The binder covers a mostly helical face of phosphoribosyl-AMP cyclohydrolase, where two helices present a mix of aromatic and charged side chains beside a short strand. These calls on binding come from predicted structures, and neither the structures nor the outcomes are measurements.

Target: MITVEEVNKAQESWGYGIVKIGELKSSLKECRMYALNFIKKMYNFDNGSVQFKPTKAADSQFRNDLKGALSYFIADDSDYNEDGGFAINPWTKVEFQNNSINIYDDIAIAMGNYFFTDLNGGKTKVEYSFVYKKNDLGKLKIILHHSSLPYSK

Starting nanobody (VHH): DVQLVESGGGLVQAGGSLGLSCAASGTISKFNRMGWYRQAPGKQREMVATSGRFGTTYYADSAKGRFTISRDNAKNTVYLQMNSLKPEDTAVYYCNYDTPDDNFDTIDYWGQGTQVTVSS

A model of the two together, with the target as the first chain:
């Protein structure tokens, strides 16, 4: 039902989207329109619930609707003062390294690291858990995204 | 657009080895995966091995331990080293290149295919 290739393609599209959002940061209207479409295409907000805990969300830790998710990625929402806009840092490269991908019919679970490269060439290593569900149109949608920094003492 | 040129197919006896290569040219995306699929007569095309631009690789169960995918990003070329070949590996091997678009789908490009025949 779901294949490893489909998971890999969804991850590539996600990374591509993050880089493209950052490239649009100086054009607020374009950036917002692109980011909204990115979230709607990648996450299952239109068709069901999404569990989202992004790395840098501390006060409103869980962004389980479109508004909170959008603010996490591009900021500019007075209901989410803590947000600096993760995607408008910006990033020039996003690299995935899956530790494992487990497939259960129309559900896929991926856990691993992704690496975000900034304009200065600095890399940030982050951990992810993604759960994907295949919808009625055969598209993979994120239904869970948990992201965190690696443990440090 | 992306153009793909495969090479390295041929006839080999069971237990033998072959190396395939595929060079991509044209408008090369920062985000791409390249890989090898195969299709035996009367069967559906199946993934053999894939490699992301930045190192993530995946292998079909039938390929694990016998086949190795690698790539040279400077040449936009992907390689498949196939060892311990079996008659069941006989197929047309296709190079694939895929990249995301702004609608967050992927665009696939395919090579012409190269025949690999493993005699018993």
């Amino acid at each position: 039902m779901i294949t490893v290739e489909e998971v890999n393609k969804a991850q590539e599209s996600w990374g591509y989207g993050i880089v493209k959002i950052g490239e649009l940061k100086s054009s607020l209207k374009e950036c917002r329109m692109y980011a909204l479409n990115f979230i709607k295409k990648m996450y299952n907000f239109d068709n069901g619930s999404v569990q989202f805990k992004p790395t840098k969300a501390a006060d409103s830790q869980f962004r389980n609707d479109l508004k909170g998710a959008l603010s996490y990625f591009i900021a500019d929402d007075s209901d989410y003062n803590e947000d600096g806009g993760f995607a408008i840092n910006p990033w020039t490269k996003v690299e995935f390294q899956n530790n494992s991908i487990n497939i259960y019919d129309d559900i896929a679970i991926a856990m691993g690291n992704y690496f975000f490269t900034d304009l200065n060439g600095g890399k940030t290593k982050v951990e992810y858990s993604f759960v994907y569900k295949k919808n009625d149109l055969g598209k993979l949608k994120i239904i869970l995204h948990h992201s965190s920094l690696p443990y440090s003492k | 657009d992306v153009q793909l040129v495969e090479s390295g197919g041929g006839l080999v006896q069971a237990g033998g080895s072959l190396g395939l290569s595929c060079a991509a040219s044209g408008t090369i995306s920062k985000f791409n995966r390249m890989g090898w699929y195969r299709q035996a007569p009367g069967k559906q095309r199946e993934m053999v091995a894939t490699s992301g631009r930045f190192g993530t690789t995946y292998y079909a169960d039938s390929a694990k331990g016998r086949f190795t995918i690698s790539r040279d990003n400077a040449k936009n070329t992907v390689y498949l080293q196939m060892n311990s070949l079996k008659p069941e590996d006989t197929a047309v091997y296709y190079c694939n290149y895929d990249t995301p678009d702004d609608n967050f789908d992927t665009i696939d490009y395919w090579g012409q295919g190269t025949q690999v025949t493993v005699s018993s």

Numbering is sequential along each chain and follows no antibody scheme. Mutations are always in the binder, and each step is compared with the baseline, the best design up to that point.

## Step 1

F31Y+D101T+N103L makes the modelled interaction much stronger and becomes the baseline. In CDR1, Y31 keeps the phenylalanine's contacts with target Y16 and V19, leaves G15 and adds a hydrogen bond to E23. Tyrosine plausibly suits this spot, where a nonpolar patch borders an acid. In CDR3, position 101 only grazes target Y16 before and after, while L103 gives up a hydrogen bond to target K41. The binder also shifts, so no single mutation can take the credit.

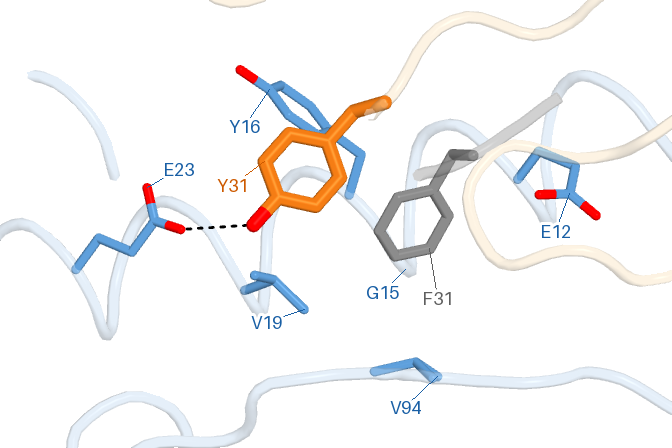
F31Y near target Y16, V19 and E23, with the old side chain gray, the new one orange and target residues blue. Throughout, dashed lines are the polar contacts of just the one model drawn; the description keeps to bonds found in a majority of the models.

## Step 2

With Y31W+Y58R+F104W, the modelled interface deteriorates sharply, and the baseline stays. W31 loses the hydrogen bond to target E23. In CDR2, R58 trades the tyrosine's hold on target E12 for a hydrogen bond to the backbone of F96. In CDR3, F104 sits among target S13, Y16, G17, Y34, F38, K41 and M42, whereas W104 reaches only N37 and K41. Tryptophan may be too large for this pocket between the helices, though the other mutations could contribute.

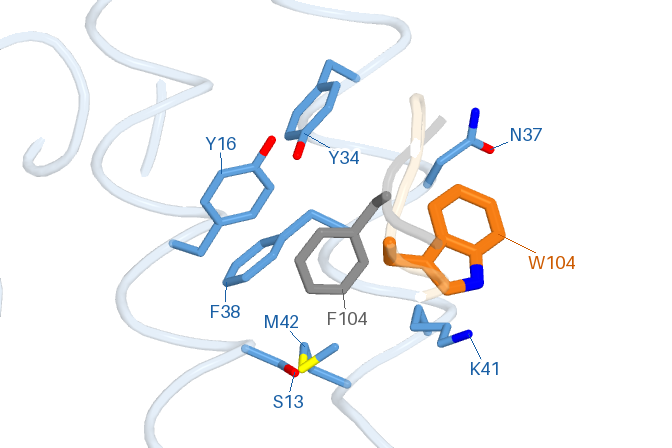
F104W with target Y16, Y34, N37, F38, K41 and M42.

## Step 3

P100W alone leaves the modelled interaction far weaker and is dropped. The CDR3 proline rests against target Y16, but the variant cannot be placed reliably on the target. Proline is compact and restricts the backbone, so tryptophan may crowd the helix, loosen the loop, or both.

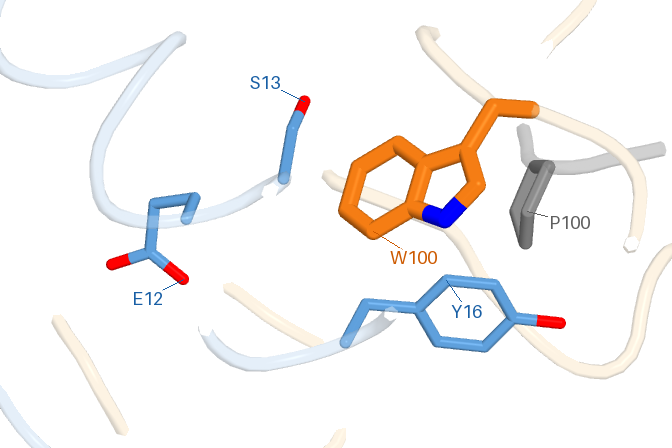
P100W laid onto the earlier design's pose, beside target E12, S13 and Y16.

## Step 4

R33D+F54T+L103V causes a large deterioration in the modelled interface and is not kept. No dependable binding position emerges, leaving only the old contacts as a guide. R33 in CDR1 lies against target K9 and E12, so an aspartate could be repelled by the glutamate. F54 in CDR2 spans target G15, Y16, V19, K93 and V94, more surface than threonine is likely to cover. L103 has little contact to lose.

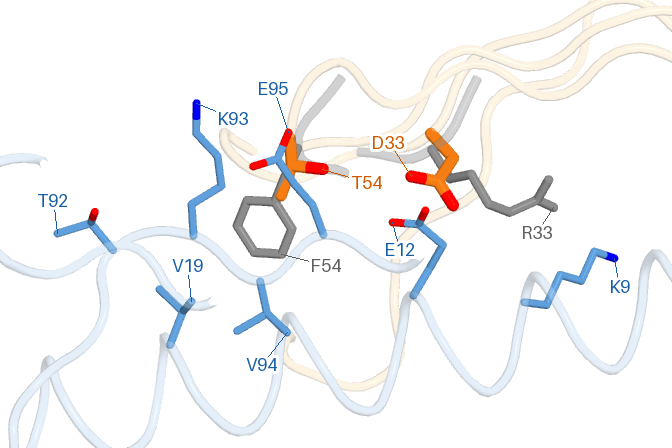
F54T and R33D laid onto the earlier design's pose, with target K9, E12, V19, K93 and V94.

## Step 5

The modelled interaction becomes much weaker with G52R+T101V+L103N, so the baseline holds. The variant's placement is uncertain, and the replaced residues only brush the target: G52 at E12, T101 at Y16 and L103 at K41. Those contacts explain little, although a long arginine may lack room where CDR2 had a glycine.

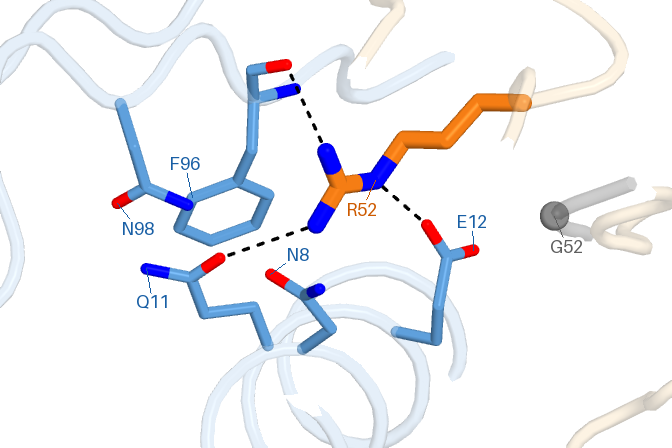
G52R with target N8, Q11, E12, F96 and N98.

## Step 6

G52S+R53E+F54M rewrites three adjacent CDR2 residues, and the modelled interface deteriorates severely. The variant has no reliable docked position and is set aside. In the baseline, R53 lies against target E12 and Y16, with its backbone hydrogen-bonded to E12. Glutamate would bring like charges together there, and methionine lacks the flat ring that F54 lays between helix and strand. Either could matter, as could losing the glycine.

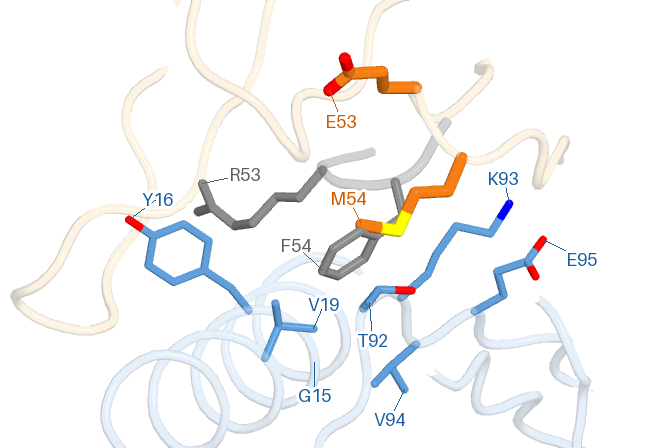
F54M and R53E with target G15, Y16, V19, K93 and V94.

## Step 7

R53L+Y58F+D98S improves the modelled interface, and all three mutations join the baseline. L53 keeps the backbone hydrogen bond to target E12 and the contacts with E12 and Y16, suggesting that these need no positive charge. F58 stays against target N8 but lets go of E12. Position 98 in CDR3 has no lasting target contact in either form.

Elsewhere, binder K30, R33 and D102 form salt bridges with target E23, E12 and K41 respectively, and R33 moves away from the like charge of K9. Better charge pairing may explain the gain, but its source among the mutations is unresolved.

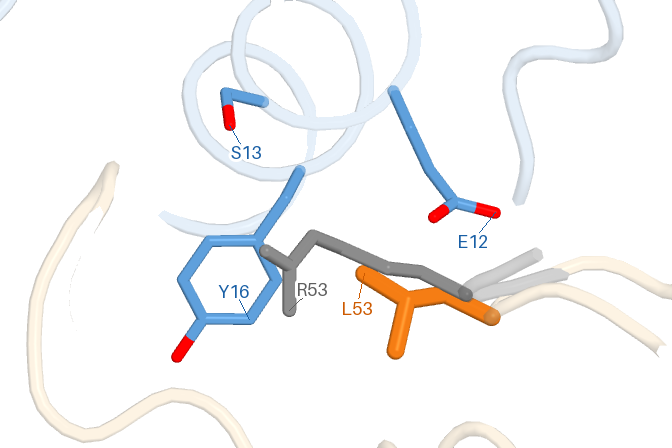
R53L beside target E12, S13 and Y16.

## Step 8

Under K30V+F54H+F104L the modelled interaction gets far weaker, and none is carried forward. V30 in CDR1 cannot keep the salt bridge to target E23. H54 leaves target G15, Y16, V19 and K93 for E95, while L104 touches F38, K41 and M42 in place of A10, S13 and M42. The binder shifts, and its Y31 and L53 lose their hydrogen bonds, so the damage appears spread across the interface.

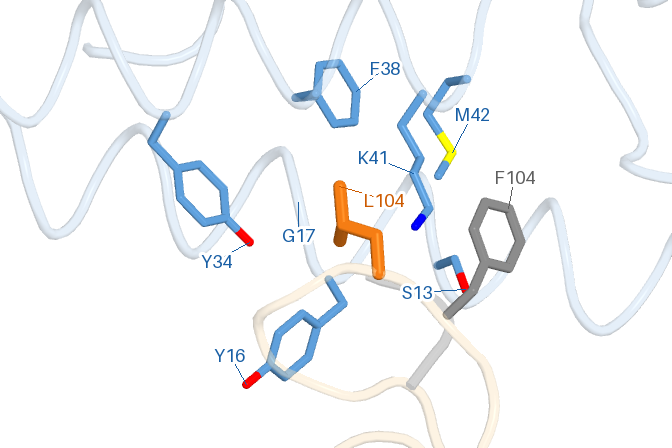
F104L with target S13, Y16, Y34, F38, K41 and M42.

## Step 9

Y31F+L53R+L103N weakens the modelled interaction, leaving the baseline unchanged. F31 has no hydroxyl for target E23, and R53 makes no persistent contact. In this baseline L103 lies against target F38, K41 and M42, with a backbone hydrogen bond to S13, whereas N103 only skims N37 and K41. The binder moves, taking its F54 off target G15, Y16 and V19. The loss cannot be assigned to one mutation.

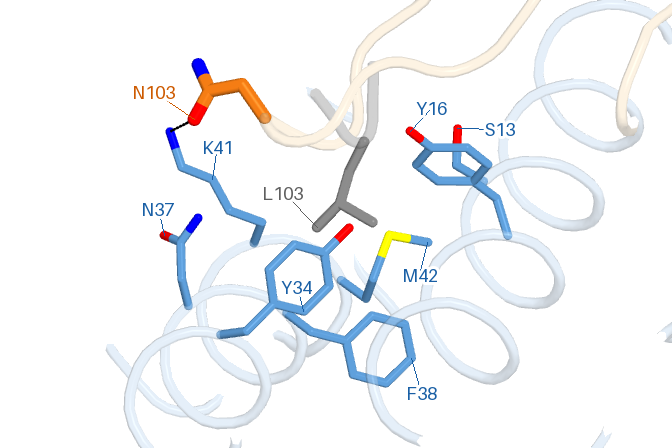
L103N with target S13, N37, F38, K41 and M42.

## Step 10

L103N by itself makes the modelled interaction stronger and enters the baseline, restoring the starting residue. The asparagine exchanges leucine's nonpolar contacts and backbone hydrogen bond for a hydrogen bond to target N37. Binder F104 now occupies the pocket that includes target F38, K41 and M42, and framework Y37 hydrogen-bonds to target E5. A polar residue at 103 may help by leaving the pocket to its aromatic neighbour. The result also suggests that the losses in steps 5 and 9 owed more to the accompanying mutations.

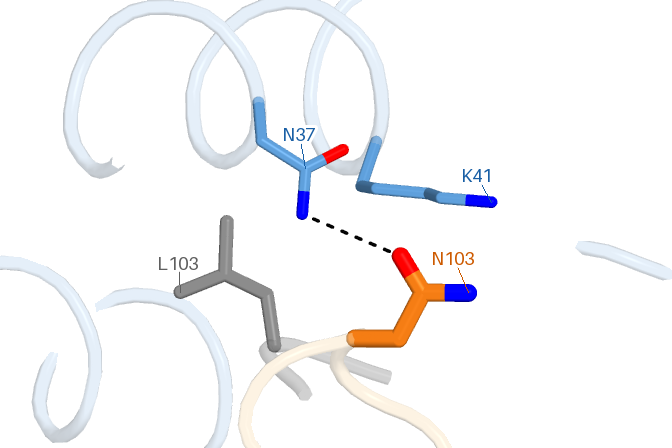
L103N near target N37 and K41, with the old binder laid onto the new pose.

## Step 11

After Y31N, the modelled interface deteriorates greatly, and tyrosine is retained. Y31 covers target Y16 and V19 and hydrogen-bonds to E23, while the short asparagine makes only faint contact with E12 and Y16. Binder L53 also loses its grip on target E12. This single mutation suggests that polarity cannot replace the ring's reach and nonpolar surface.

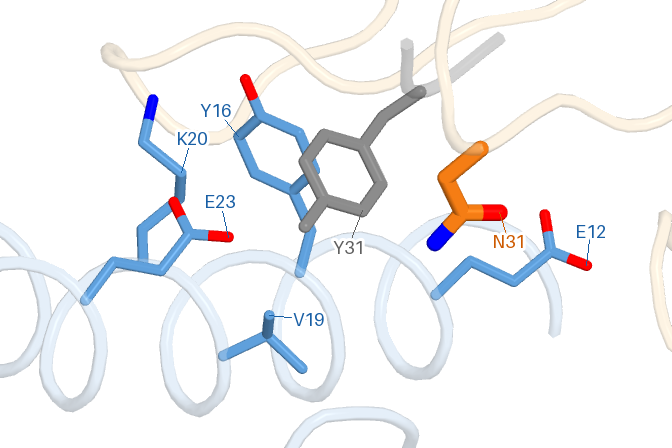
Y31N with target E12, Y16, V19, K20 and E23.

## Step 12

R33Q+F58L+D105N gives a much weaker modelled interaction and is discarded. The binder docks differently, with Q33 at target R32 and M33, L58 at target L28, and N105 just reaching target N37. Gone are the salt bridges from binder R33 to target E12 and from D105 in CDR3 to target K139, along with the contacts of F58 at target N8 and E12. The charge pairs may help orient the binder, though neither is tested alone.

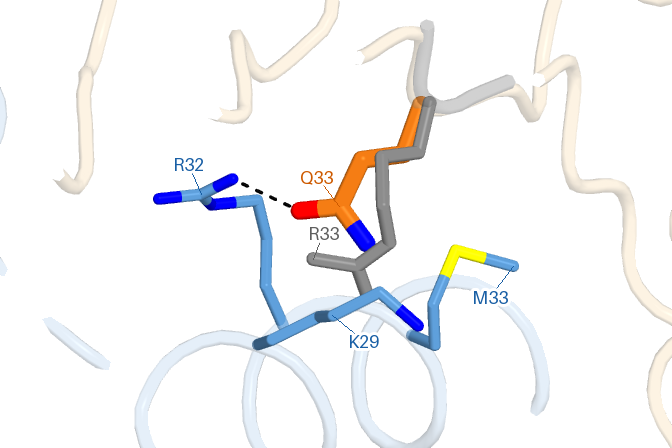
R33Q near target K29, R32 and M33, with the old binder laid onto the new pose.

## Step 13

Y31F+F58Y+N103D leaves the modelled interface about the same, so the baseline stands. F31 still covers target Y16 and V19 but drops the hydrogen bond to E23. Y58 adds one to target E12, and D103 preserves the one to target N37. Small effects could be cancelling, but the ring at 31 appears to matter more than its hydroxyl.

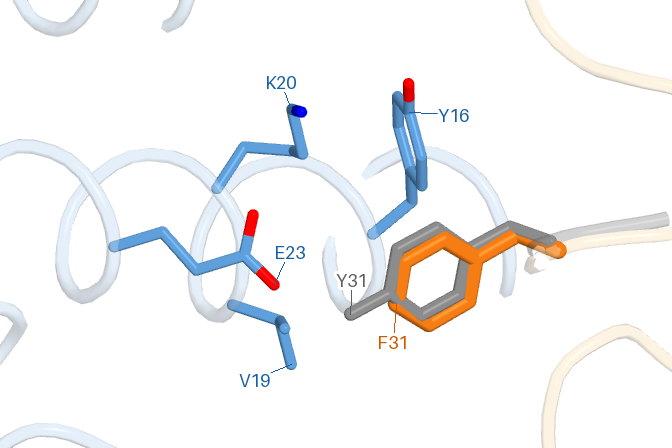
Y31F with target Y16, V19, K20 and E23.

## Step 14

A steep deterioration of the modelled interface follows G52Y+L53H+N103F, which is not adopted. Y52 presses against target E12, but H53 loses the leucine's contacts with E12 and Y16 and its backbone hydrogen bond. F103 gives up the hydrogen bond to target N37 and hardly reaches K41. Bulk at 52 may displace its neighbour, although the three effects cannot be separated.

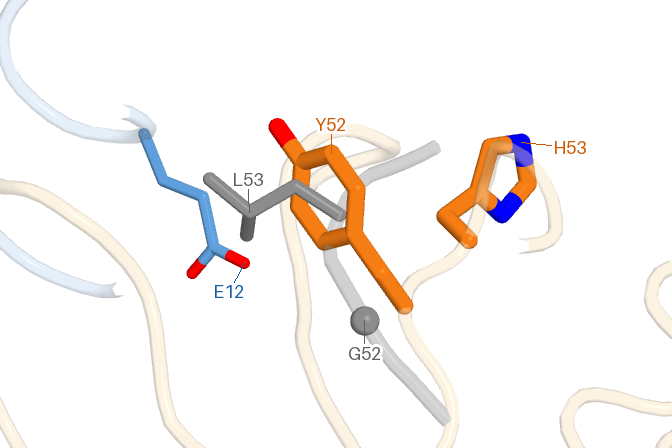
L53H and G52Y beside target E12, with the old binder laid onto the new pose.

## Step 15

With F104L alone, the modelled interaction gets weaker, and phenylalanine stays. Leucine still touches target Y16, Y34, F38, K41 and M42 but misses G17. Binder D105 switches its salt bridge from target K139 to K41, and binder K30 loses its bridge to E23. Leucine probably fills this aromatic-lined pocket less completely than a flat ring does.

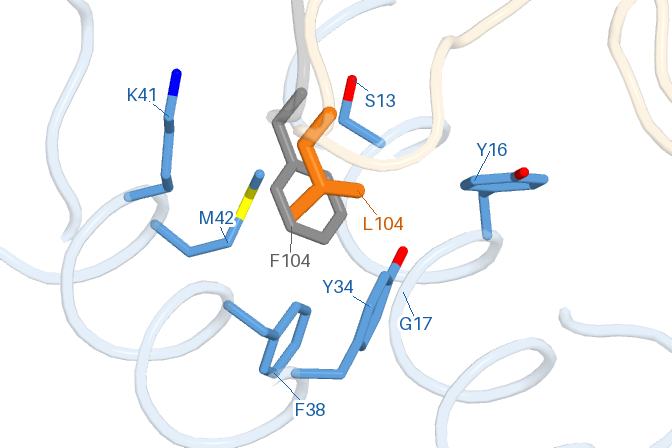
F104L among target Y16, G17, Y34, F38, K41 and M42.

## Step 16

F104I weakens the modelled interaction by a wide margin and is also dropped. Of the pocket residues, isoleucine reaches only target Y34 and F38, and binder D102 and N103 both lose their hydrogen bonds to target N37. Isoleucine is about as hydrophobic as leucine but branches closer to the backbone, so shape is the likely difficulty.

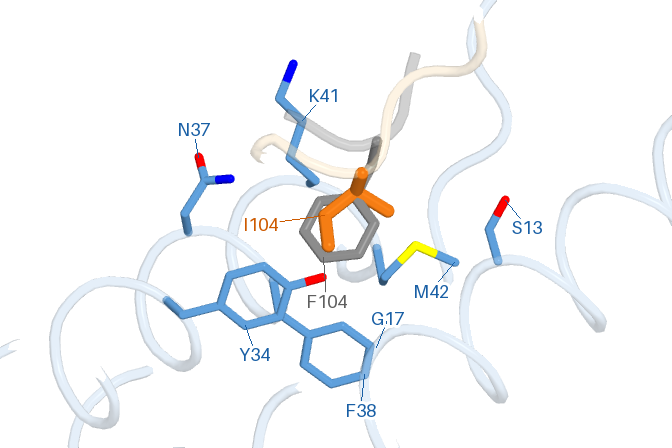
F104I with target G17, Y34, N37, F38, K41 and M42.

## Step 17

The modelled interface deteriorates heavily with G52R+F58Y+F104R, and the baseline is kept. The variant cannot be docked with confidence. R104 would bring a positive charge into a largely nonpolar pocket next to target K41, and R52 may crowd the approach to target E12. Y58 is a less likely cause, since step 13 accommodates it.

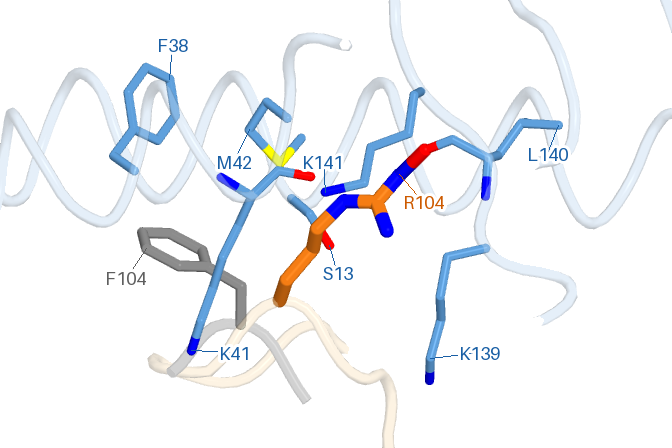
F104R with target S13, F38, K41, M42 and K139.

## The resulting design

The best design is the baseline from step 10, which differs from the start by F31Y+R53L+Y58F+D98S+D101T. Its modelled interaction is much stronger than the starting one, and its interface is predicted with confidence.

Final sequence: DVQLVESGGGLVQAGGSLGLSCAASGTISKYNRMGWYRQAPGKQREMVATSGLFGTTFYADSAKGRFTISRDNAKNTVYLQMNSLKPEDTAVYYCNYSTPTDNFDTIDYWGQGTQVTVSS

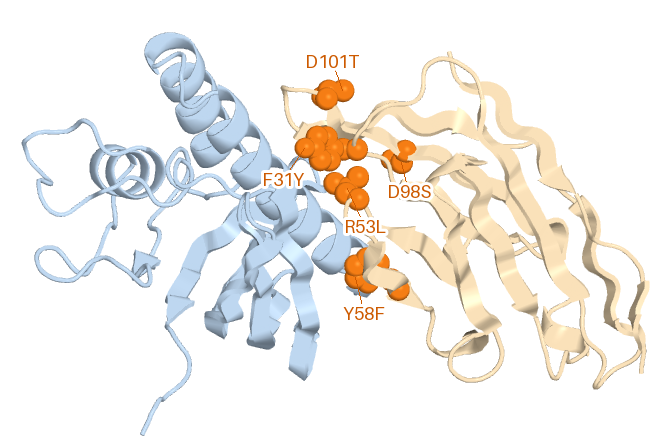
The whole final complex, with the target pale blue, the binder pale orange and side chains that differ from the start as orange spheres.

## What this target wants from a binder

The predictions favor aromatic side chains on two patches. At binder position 104, phenylalanine best suits the pocket formed by target Y16, G17, Y34, F38, K41 and M42, with leucine poorer and isoleucine much poorer. At 31, tyrosine, or probably phenylalanine, covers target Y16 and V19. Single mutations also support keeping proline over tryptophan at 100, and choosing asparagine over leucine at 103, beside target N37.

Evidence elsewhere comes from combined mutations and is less certain. It favors glycine at binder position 52, leucine at 53 against target E12 and Y16, phenylalanine at 54 between helix and strand, and phenylalanine or tyrosine at 58 near target N8. Binder K30, R33 and D105 supply opposite charges to target E23, E12 and K139.

The predictions argue against a small polar residue at 31, tryptophan at 100 and aliphatic side chains at 104. More tentatively, they disfavor bulk at 52, tryptophan or arginine at 104, and removing or reversing the paired charges.